Antibody Fv variants against a RelE/ParE family toxin

The target is a RelE/ParE family toxin from a type II toxin-antitoxin system of Fastidiosibacteraceae. The site spans a helical face of mixed hydrophobic and charged residues, the N-terminal strand and the C-terminal tail.

Target sequence: MYEVNLLPKAEKWLLNLSKPQLREMVLLIKRLEILGYELELPYSRPLKGTKEKVKELRCTKYGNRLYYIHHENKVYIGLLGGDKKSQTRDVAQADKVARKLKRGVIEYEKH

Starting Fv: VH: QVQLVQSGAEVKKPGASVKVSCKAFGYYYSPSNIHWVRQAPGQGLEWVGWILLLLGDTNYAQKFQGRVTMTRDTSISTAYMELSRLRSDDTAVYYCARSPLAFRPLTIWGQGTMVTVSS VL: DIQMTQSPSSVSASVGDRVTIACRASESIYNNLNWYQQRPGKAPQLLIYAASNLQSGVPSRFSGSGSGTDFTLTINSLQPEDFATYYCQQGYRPPLTFGGGTKLEIK

Predicted complex (target, then binder):
């Protein structure tokens, strides 16, 4: 079993989805917890051209995308969400966020 | 990594209500359920219910249905359990605990909140 | 509801012993079985998830086995800090349910 954590931006994006869209994303996250690296199309794919090996969780029904990386051990981190319309920008941003996270430049604020 | 901190002990009369809070601290938030589990003095663990933090959906054990309400405020990373019409056999330590979506192991536990119901 | 039956209710053993605790579900829960340790005065802590997977930071002397309805927690080479109560819990479907607990006393 894998742990899936969310950066604040990814969590906020999820909470702003419609209920049906959010339910589909929750099911995809559950699949990732179970399968990890074995999760494949149509639910996940690697994003070629990213330096930080970014992947996307793919909602086929609504077109939502959650961009994520393998962080360490059995941990995945959701970086940010998007859709097909903004994909090029979102992939580039996800790669930058992943780089900052891996280098320790960003972290969550404690509540 | 993630820590759950609960509100303080409560002493209540029968018929009253209690509301216990559970605040999450840490660097990462996971998609998760927050569960409430109670333990009467000298007794085992009893599941009260859960709330799915992202959706707000709840599931309660049948014996608490109609008396328990679980809510959350995502802006302050806090879950709540309110138990109404208290009776003496509700006296217990109430724990909050976090689980992932799969297999539902309770991976992180709060410190517990003693609720005493006495005349 | 899925009933979890745990045995024995208590066991007394010496340091270095091998202890086995059984847990049985009233219907198949596949591998959705989790084990907890609770030391006196403390919150429970996860030991084993999904029947056989050791939680991070848990000593390798703990192991879990089983699937379907019959599950086992094993403690090899019992240590003084293993004095605690142990619970199984099914995570297959709500309401989630716990076994009655097994109190382990160290001689």
């Amino acid at each position: 079993m894998y742990e899936v954590n969310l950066l604040p931006k990814a969590e906020k994006w999820l909470l702003n989805l419609s209920k049906p869209q959010l339910r589909e994303m929750v099911l995809l996250i559950k699949r990732l917890e179970i399968l990890g690296y074995e999760l494949e199309l149509p639910y996940s794919r690697p994003l070629k051209g990213t330096k930080e090996k970014v992947k996307e969780l793919r909602c086929t029904k609504y077109g939502n995308r959650l961009y994520y990386i393998h962080h360490e051990n059995k941990v995945y981190i959701g970086l940010l969400g998007g859709d097909k319309k903004s994909q090029t920008r979102d992939v580039a941003q996800a790669d930058k966020v992943a780089r900052k996270l891996k280098r320790g430049v960003i972290e969550y604020e404690k509540h | 990594q993630v820590q759950l901190v609960q509100s303080g002990a409560e002493v209540k009369k029968p018929g009253a209500s209690v509301k216990v809070s559970c605040k999450a601290f840490g660097y990462y938030y996971s998609p998760s359920n927050i569960h409430w589990v109670r333990q009467a003095p000298g007794q085992g663990l009893e599941w009260v219910g859960w709330i799915l933090l992202l959706l707000g959906d709840t599931n309660y054990a049948q014996k608490f249905q109609g008396r328990v309400t679980m809510t959350r405020d995502t802006s302050i990373s806090t879950a709540y359990m309110e138990l109404s019409r208290l009776r003496s056999d509700d006296t217990a330590v109430y724990y909050c605990a976090r689980s992932p979506l799969a297999f539902r192991p309770l991976t992180i536990w709060g410190q517990g909140t003693m609720v005493t119901v006495s005349s | 509801d899925i009933q979890m039956t745990q045995s024995p209710s208590s066991v007394s053993a010496s340091v270095g012993d091998r202890v086995t605790i059984a847990c049985r579900a009233s219907e198949s829960i596949y591998n959705n079985l989790n084990w907890y340790q609770q030391r006196p005065g403390k919150a429970p802590q996860l030991l084993i998830y999904a029947a056989s997977n050791l939680q991070s930071g848990v000593p390798s002397r703990f192991s879990g086995s089983g699937s379907g309805t019959d599950f086992t927690l094993t403690i090899n080479s019992l240590q003084p800090e293993d004095f605690a109560t142990y619970y199984c819990q099914q995570g297959y479907r709500p309401p989630l349910t716990f076994g009655g607990g097994t109190k382990l006393e160290i001689k």

All structures are computed, and every outcome is a prediction from a modelled interface, not a measurement. Numbering is sequential along each chain; binder residues are called heavy or light.

At the start, CDR-H1 lies along the target's strand and tail. In CDR-H2, heavy Leu54 and Leu55 rest on target Leu22 and Val26, while heavy Asp57 pairs with target Arg23. CDR-H3 covers target Met1 and the helix around Glu33.

Round 1, heavy Y29W/S30T/L54Y, is predicted to diminish binding sharply. Heavy Tyr29 shares a backbone hydrogen bond with target Leu6, heavy Ser30 grazes the strand, and heavy Leu54 sits among target Leu14, Leu15, Leu22 and Val26. Larger rings may fit poorly, but the variant has no reliable pose to show it.

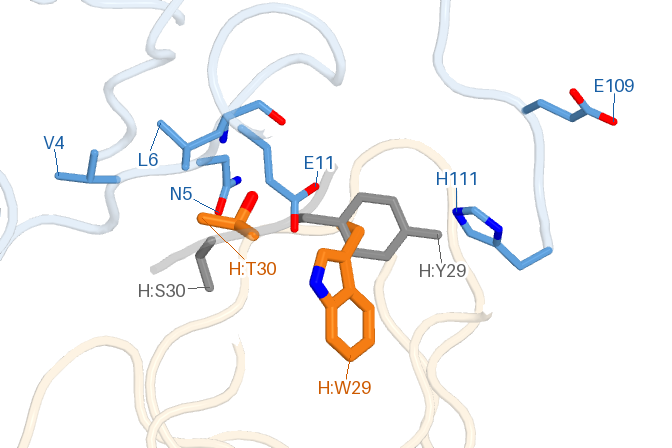
Heavy Y29W/S30T is laid onto the earlier pose near target Val4, Asn5, Leu6 and Glu11, with old side chains gray, new ones orange and target residues blue. The close-ups each come from a single predicted structure, whose polar contacts are dashed; the text counts only contacts that most of the models share.

Round 2, heavy Y29F/S30D/P100L, gives a much poorer predicted binder than the start. It removes a hydroxyl and adds a charge beside the strand, and replaces the rigid proline against target Met1. No convincing complex forms, and the effects cannot be separated.

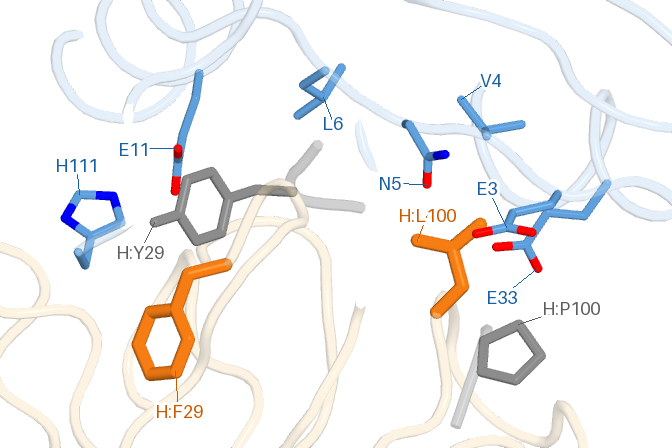
Heavy Y29F/P100L is laid onto the earlier pose near target Glu3, Leu6, Glu11 and Glu33.

In round 3, heavy Y28W is expected to enhance affinity greatly, and it becomes the running best. The tyrosine lies against target Asn5, Leu7 and Tyr108, whereas the tryptophan only brushes target Glu11. The pose shifts: heavy Tyr27 now hydrogen-bonds to the backbone of target Leu6, and heavy Tyr29 trades its bond there for packing and a bond to the target Val4 backbone. The gain probably comes from this reseating of CDR-H1.

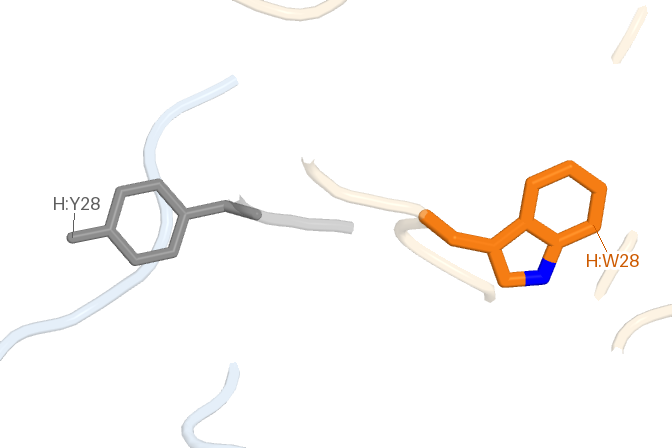
Heavy Y28W is shown with the old binder laid onto the new pose and no target residue close enough to draw.

Round 4 adds heavy P31I/D57Q/P100S, and predicted affinity is far lower. The prolines had contacted target Leu6, Ile29 and Met1, and neutral glutamine cannot keep the salt bridge to target Arg23. Looser loops or lost charge pairing could explain why no dependable pose emerges.

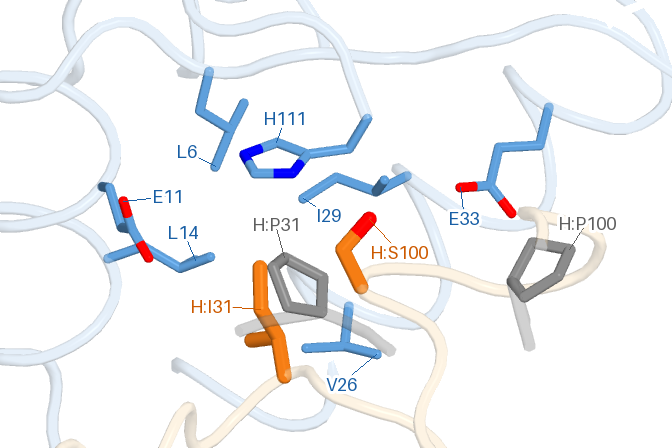
Heavy P31I/P100S appears with target Leu6, Ile29 and Glu33.

Heavy P31L alone, in round 5, is predicted to be strongly deleterious. Leucine keeps target Leu6 and Ile29 and also reaches Leu14, but heavy Tyr27 loses its bond to target Leu6 and heavy Leu55 leaves target Lys19. Proline's hold on loop shape may matter more than extra hydrophobic contact.

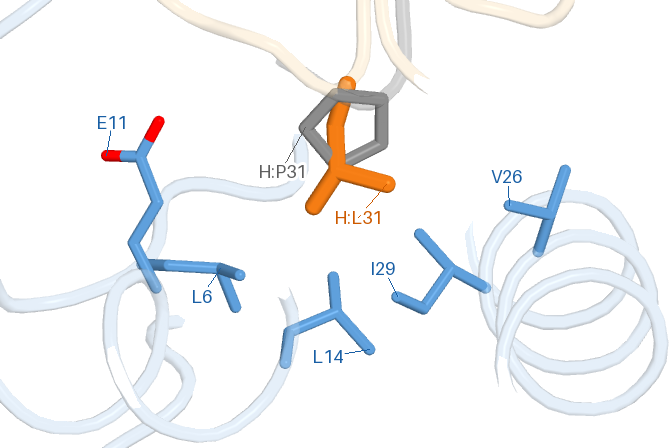
Heavy P31L appears with target Leu6, Leu14 and Ile29.

Round 6, heavy L54F/L101F/A102R, is expected to reduce affinity severely. Heavy Leu54 occupies the target's leucine patch, while heavy Leu101 and Ala102 bond through their backbones to target Glu33. All three side chains grow, so crowding is plausible, though there is no trustworthy pose to inspect.

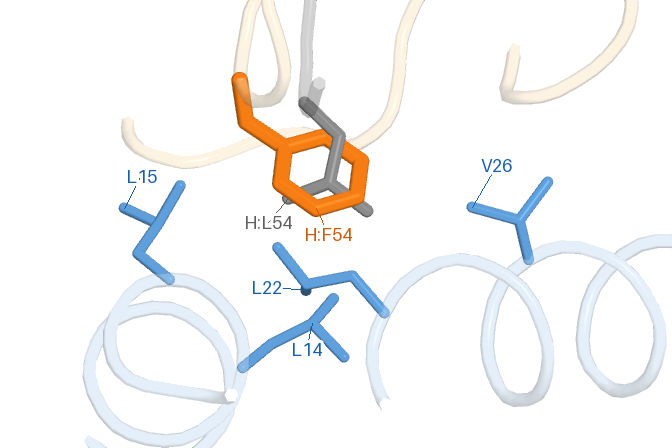
Heavy L54F is laid onto the earlier pose among target Leu14, Leu15, Leu22 and Val26.

In round 7, heavy A102I makes a far poorer predicted binder. Alanine fits against target Ile34 with its backbone at target Glu33. The variant finds no settled pose, suggesting little room for a branched side chain.

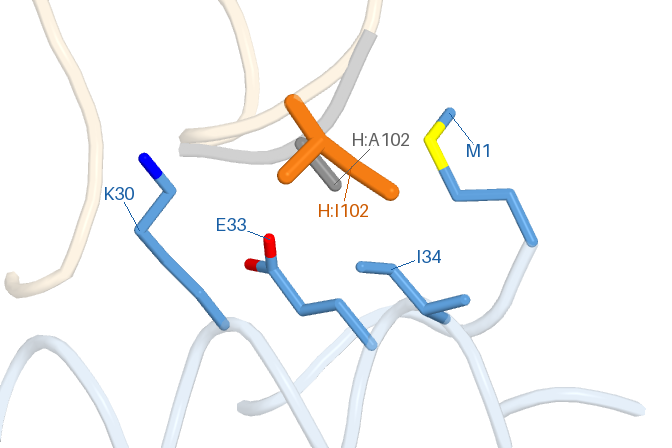
Heavy A102I appears with target Met1, Lys30, Glu33 and Ile34.

Round 8, heavy L101E, is predicted to diminish binding greatly. Leucine covers target Val26, Ile29, Lys30 and Glu33. No reliable complex results, probably because a carboxylate suits neither the hydrophobic surface nor the neighbouring acid.

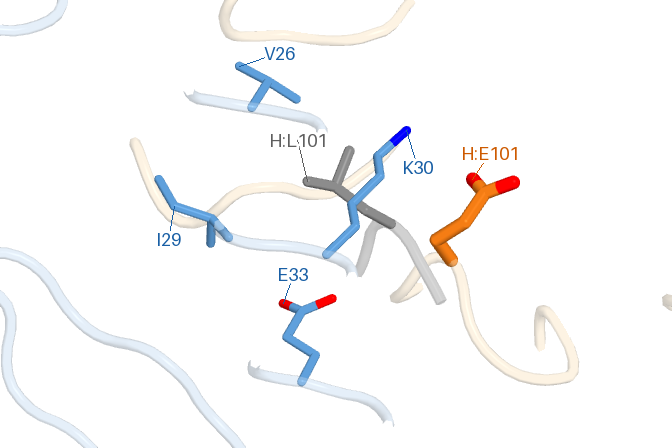
Heavy L101E appears with target Val26, Ile29, Lys30 and Glu33.

Round 9, heavy Y29F/L101I/P105Q, is predicted to boost binding, and all three join Y28W in the running best. Heavy Phe29, lacking the hydroxyl, gives up steady contact, and heavy Gln105 only skims target Met1. Heavy Ile101 loses target Ile29 but retains Val26, Lys30 and the bond to Glu33. As the pose shifts, heavy Tyr27 bonds backbone to backbone with target Leu6 and settles against Leu7 and Pro8. That pairing may explain the gain, but no single substitution can be credited.

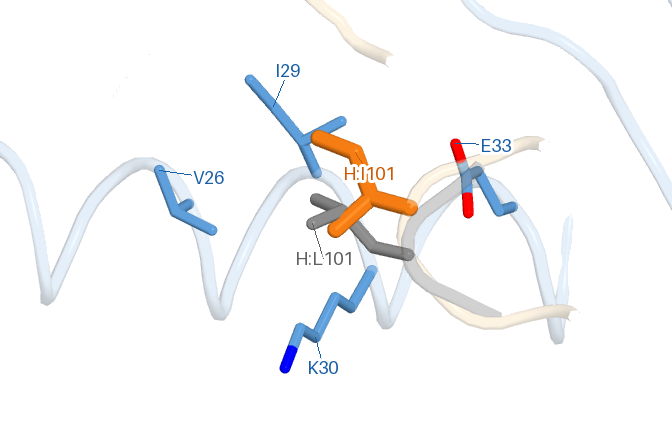
Heavy L101I appears with target Val26, Ile29, Lys30 and Glu33.

With heavy Y27W/L55E/I101W in round 10, predicted affinity is much lower. Tryptophans replace residues fitted to the strand and helix, and a charge replaces leucine against target Leu22, Arg23 and Val26. Any of these could account for the lack of a credible pose.

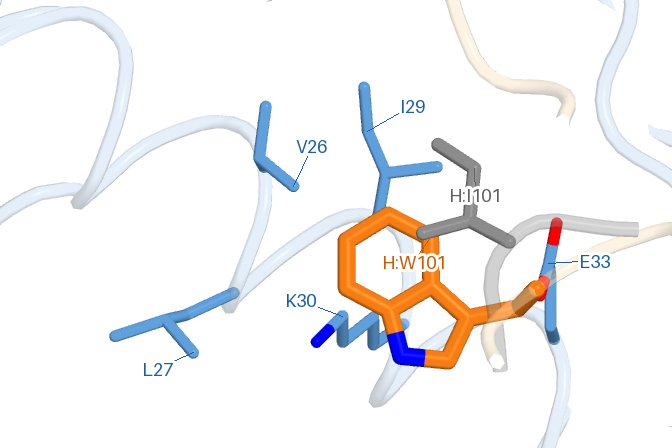
Heavy I101W is laid onto the earlier pose near target Val26, Ile29, Lys30 and Glu33.

Round 11, heavy W28L/D57Y/F103Y, is predicted to be highly deleterious. It removes the tryptophan from round 3 and the acid paired with target Arg23, and adds a hydroxyl near target Met1 and Ile34. The pose is too uncertain to apportion the loss.

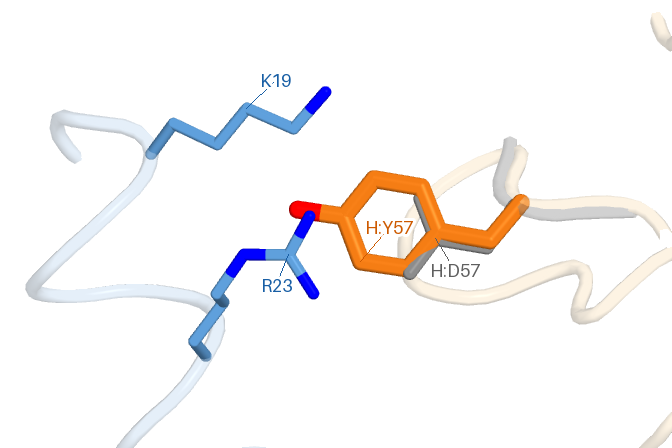
Heavy D57Y is laid onto the earlier pose near target Lys19 and Arg23.

Heavy P100I/A102R/T107K, in round 12, is expected to reduce affinity steeply. Heavy Pro100 and Thr107 hardly meet the target, but heavy Ala102 nestles against target Lys30, Glu33 and Ile34. No firm pose emerges; arginine may be too large there, as isoleucine seems to be.

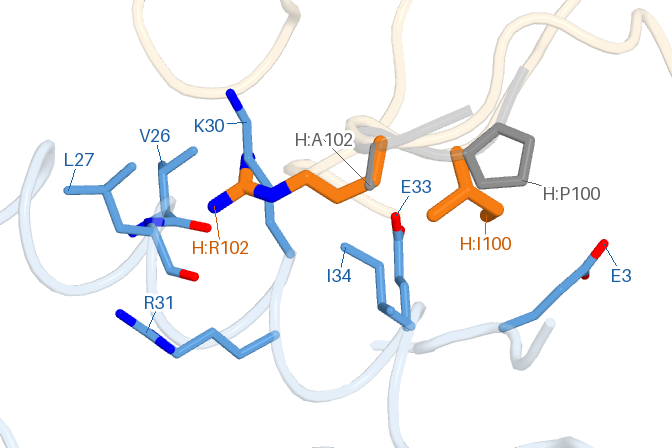
Heavy P100I/A102R is laid onto the earlier pose near target Glu3, Lys30, Glu33 and Ile34.

Round 13, heavy L55V, yields a much poorer predicted binder. Valine keeps target Arg23 and gains a backbone bond to Lys19, but loses Leu22 and Val26, apparently being too short to reach them. Heavy Tyr27 also loses its pairing with target Leu6.

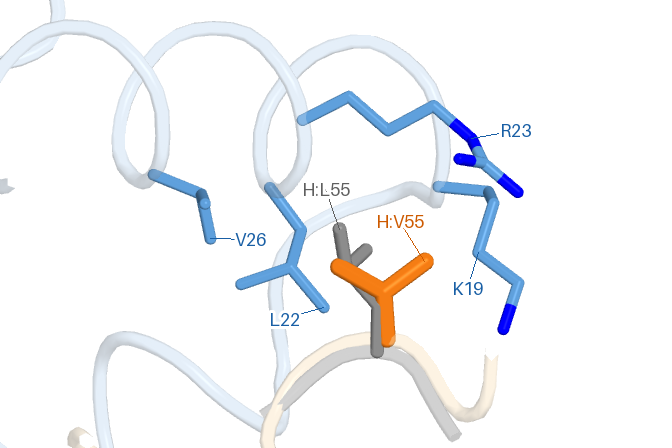
Heavy L55V appears with target Lys19, Leu22, Arg23 and Val26.

In round 14, heavy T107A lowers predicted affinity. Threonine only grazes target Glu3, yet without it the salt bridge from heavy Arg98 to that glutamate disappears, along with the heavy Tyr27 backbone pairing. It may help position its neighbours.

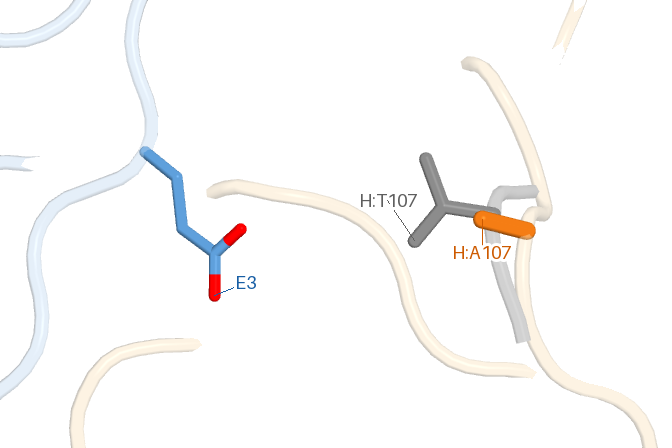
Heavy T107A appears with target Glu3.

Round 15, heavy F103Y alone, is predicted to be deleterious. Either ring contacts target Met1, Glu33 and Ile34, so local contacts do not explain the result. Farther off, heavy Trp28 gains target Asn5 and Tyr108 while the heavy Tyr27 pairing is lost.

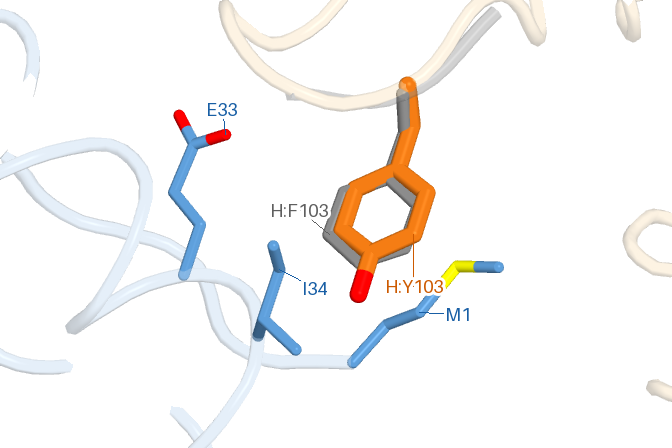
Heavy F103Y appears with target Met1, Glu33 and Ile34.

Heavy S30H, in round 16, is expected to reduce affinity. Histidine preserves serine's hydrogen bond to target Glu11 and adds contact with Leu15, but heavy Tyr27 again loses its backbone bond. The larger side chain may nudge CDR-H1 out of place.

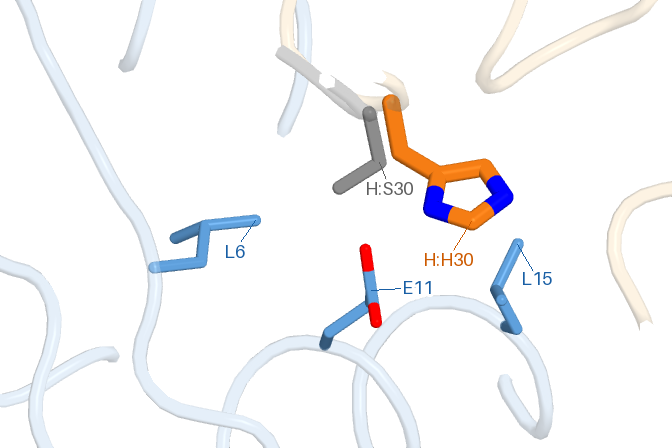
Heavy S30H appears with target Leu6, Glu11 and Leu15.

Round 17, heavy Y27E/L55I/F103W, is predicted to diminish binding greatly. Heavy Ile55 and Trp103 keep their predecessors' partners, and the tryptophan adds a bond to the target Glu33 backbone. Heavy Glu27, however, surrenders tyrosine's grip on strand and tail and merely brushes the like-charged target Glu107 and Glu109. It is the likeliest cause, though it is not tested alone.

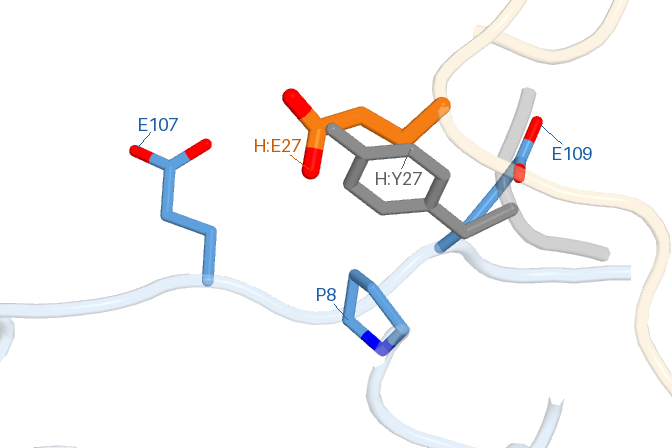
Heavy Y27E is shown near target Pro8, Glu107 and Glu109, with the old binder laid onto the new pose.

The best design overall is that of round 9, carrying heavy Y28W/Y29F/L101I/P105Q. It is a far better predicted binder than the start, with a confidently modelled interface.

Its sequence: VH: QVQLVQSGAEVKKPGASVKVSCKAFGYWFSPSNIHWVRQAPGQGLEWVGWILLLLGDTNYAQKFQGRVTMTRDTSISTAYMELSRLRSDDTAVYYCARSPIAFRQLTIWGQGTMVTVSS VL: DIQMTQSPSSVSASVGDRVTIACRASESIYNNLNWYQQRPGKAPQLLIYAASNLQSGVPSRFSGSGSGTDFTLTINSLQPEDFATYYCQQGYRPPLTFGGGTKLEIK

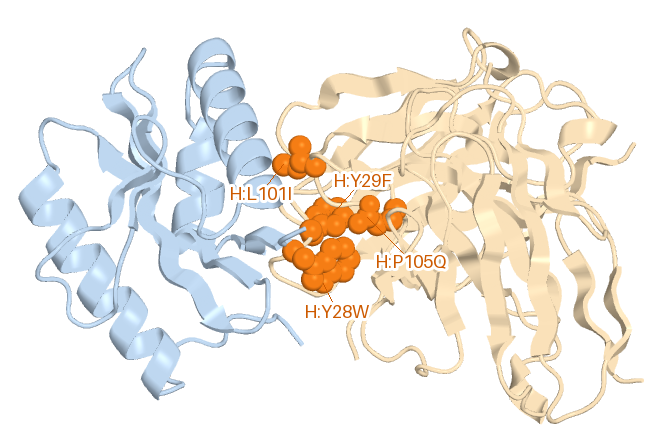
The whole final complex shows the target in pale blue, the binder in pale orange and the side chains of heavy Y28W/Y29F/L101I/P105Q as orange spheres.

Against this target, the predictions favor tyrosine at heavy 27, paired with the target Leu6 backbone and lying across the tail. Tryptophan at heavy 28 and proline at heavy 31 appear to seat that loop, with a small polar serine at heavy 30 facing target Glu11. The helical face takes aliphatic side chains: leucines at heavy 54 and 55, and isoleucine or leucine at heavy 101. Alanine at heavy 102 sits close to target Glu33, and heavy Phe103 joins light Tyr49 on target Met1. Heavy Asp57 and Arg98 complement target Arg23 and Glu3, the latter pair seemingly helped by heavy Thr107.

The predictions disfavor bulk at heavy 102, an acid at heavy 101, a shorter side chain at heavy 55, and added contacts that come at the expense of the hydrogen bond between heavy Tyr27 and the target's strand.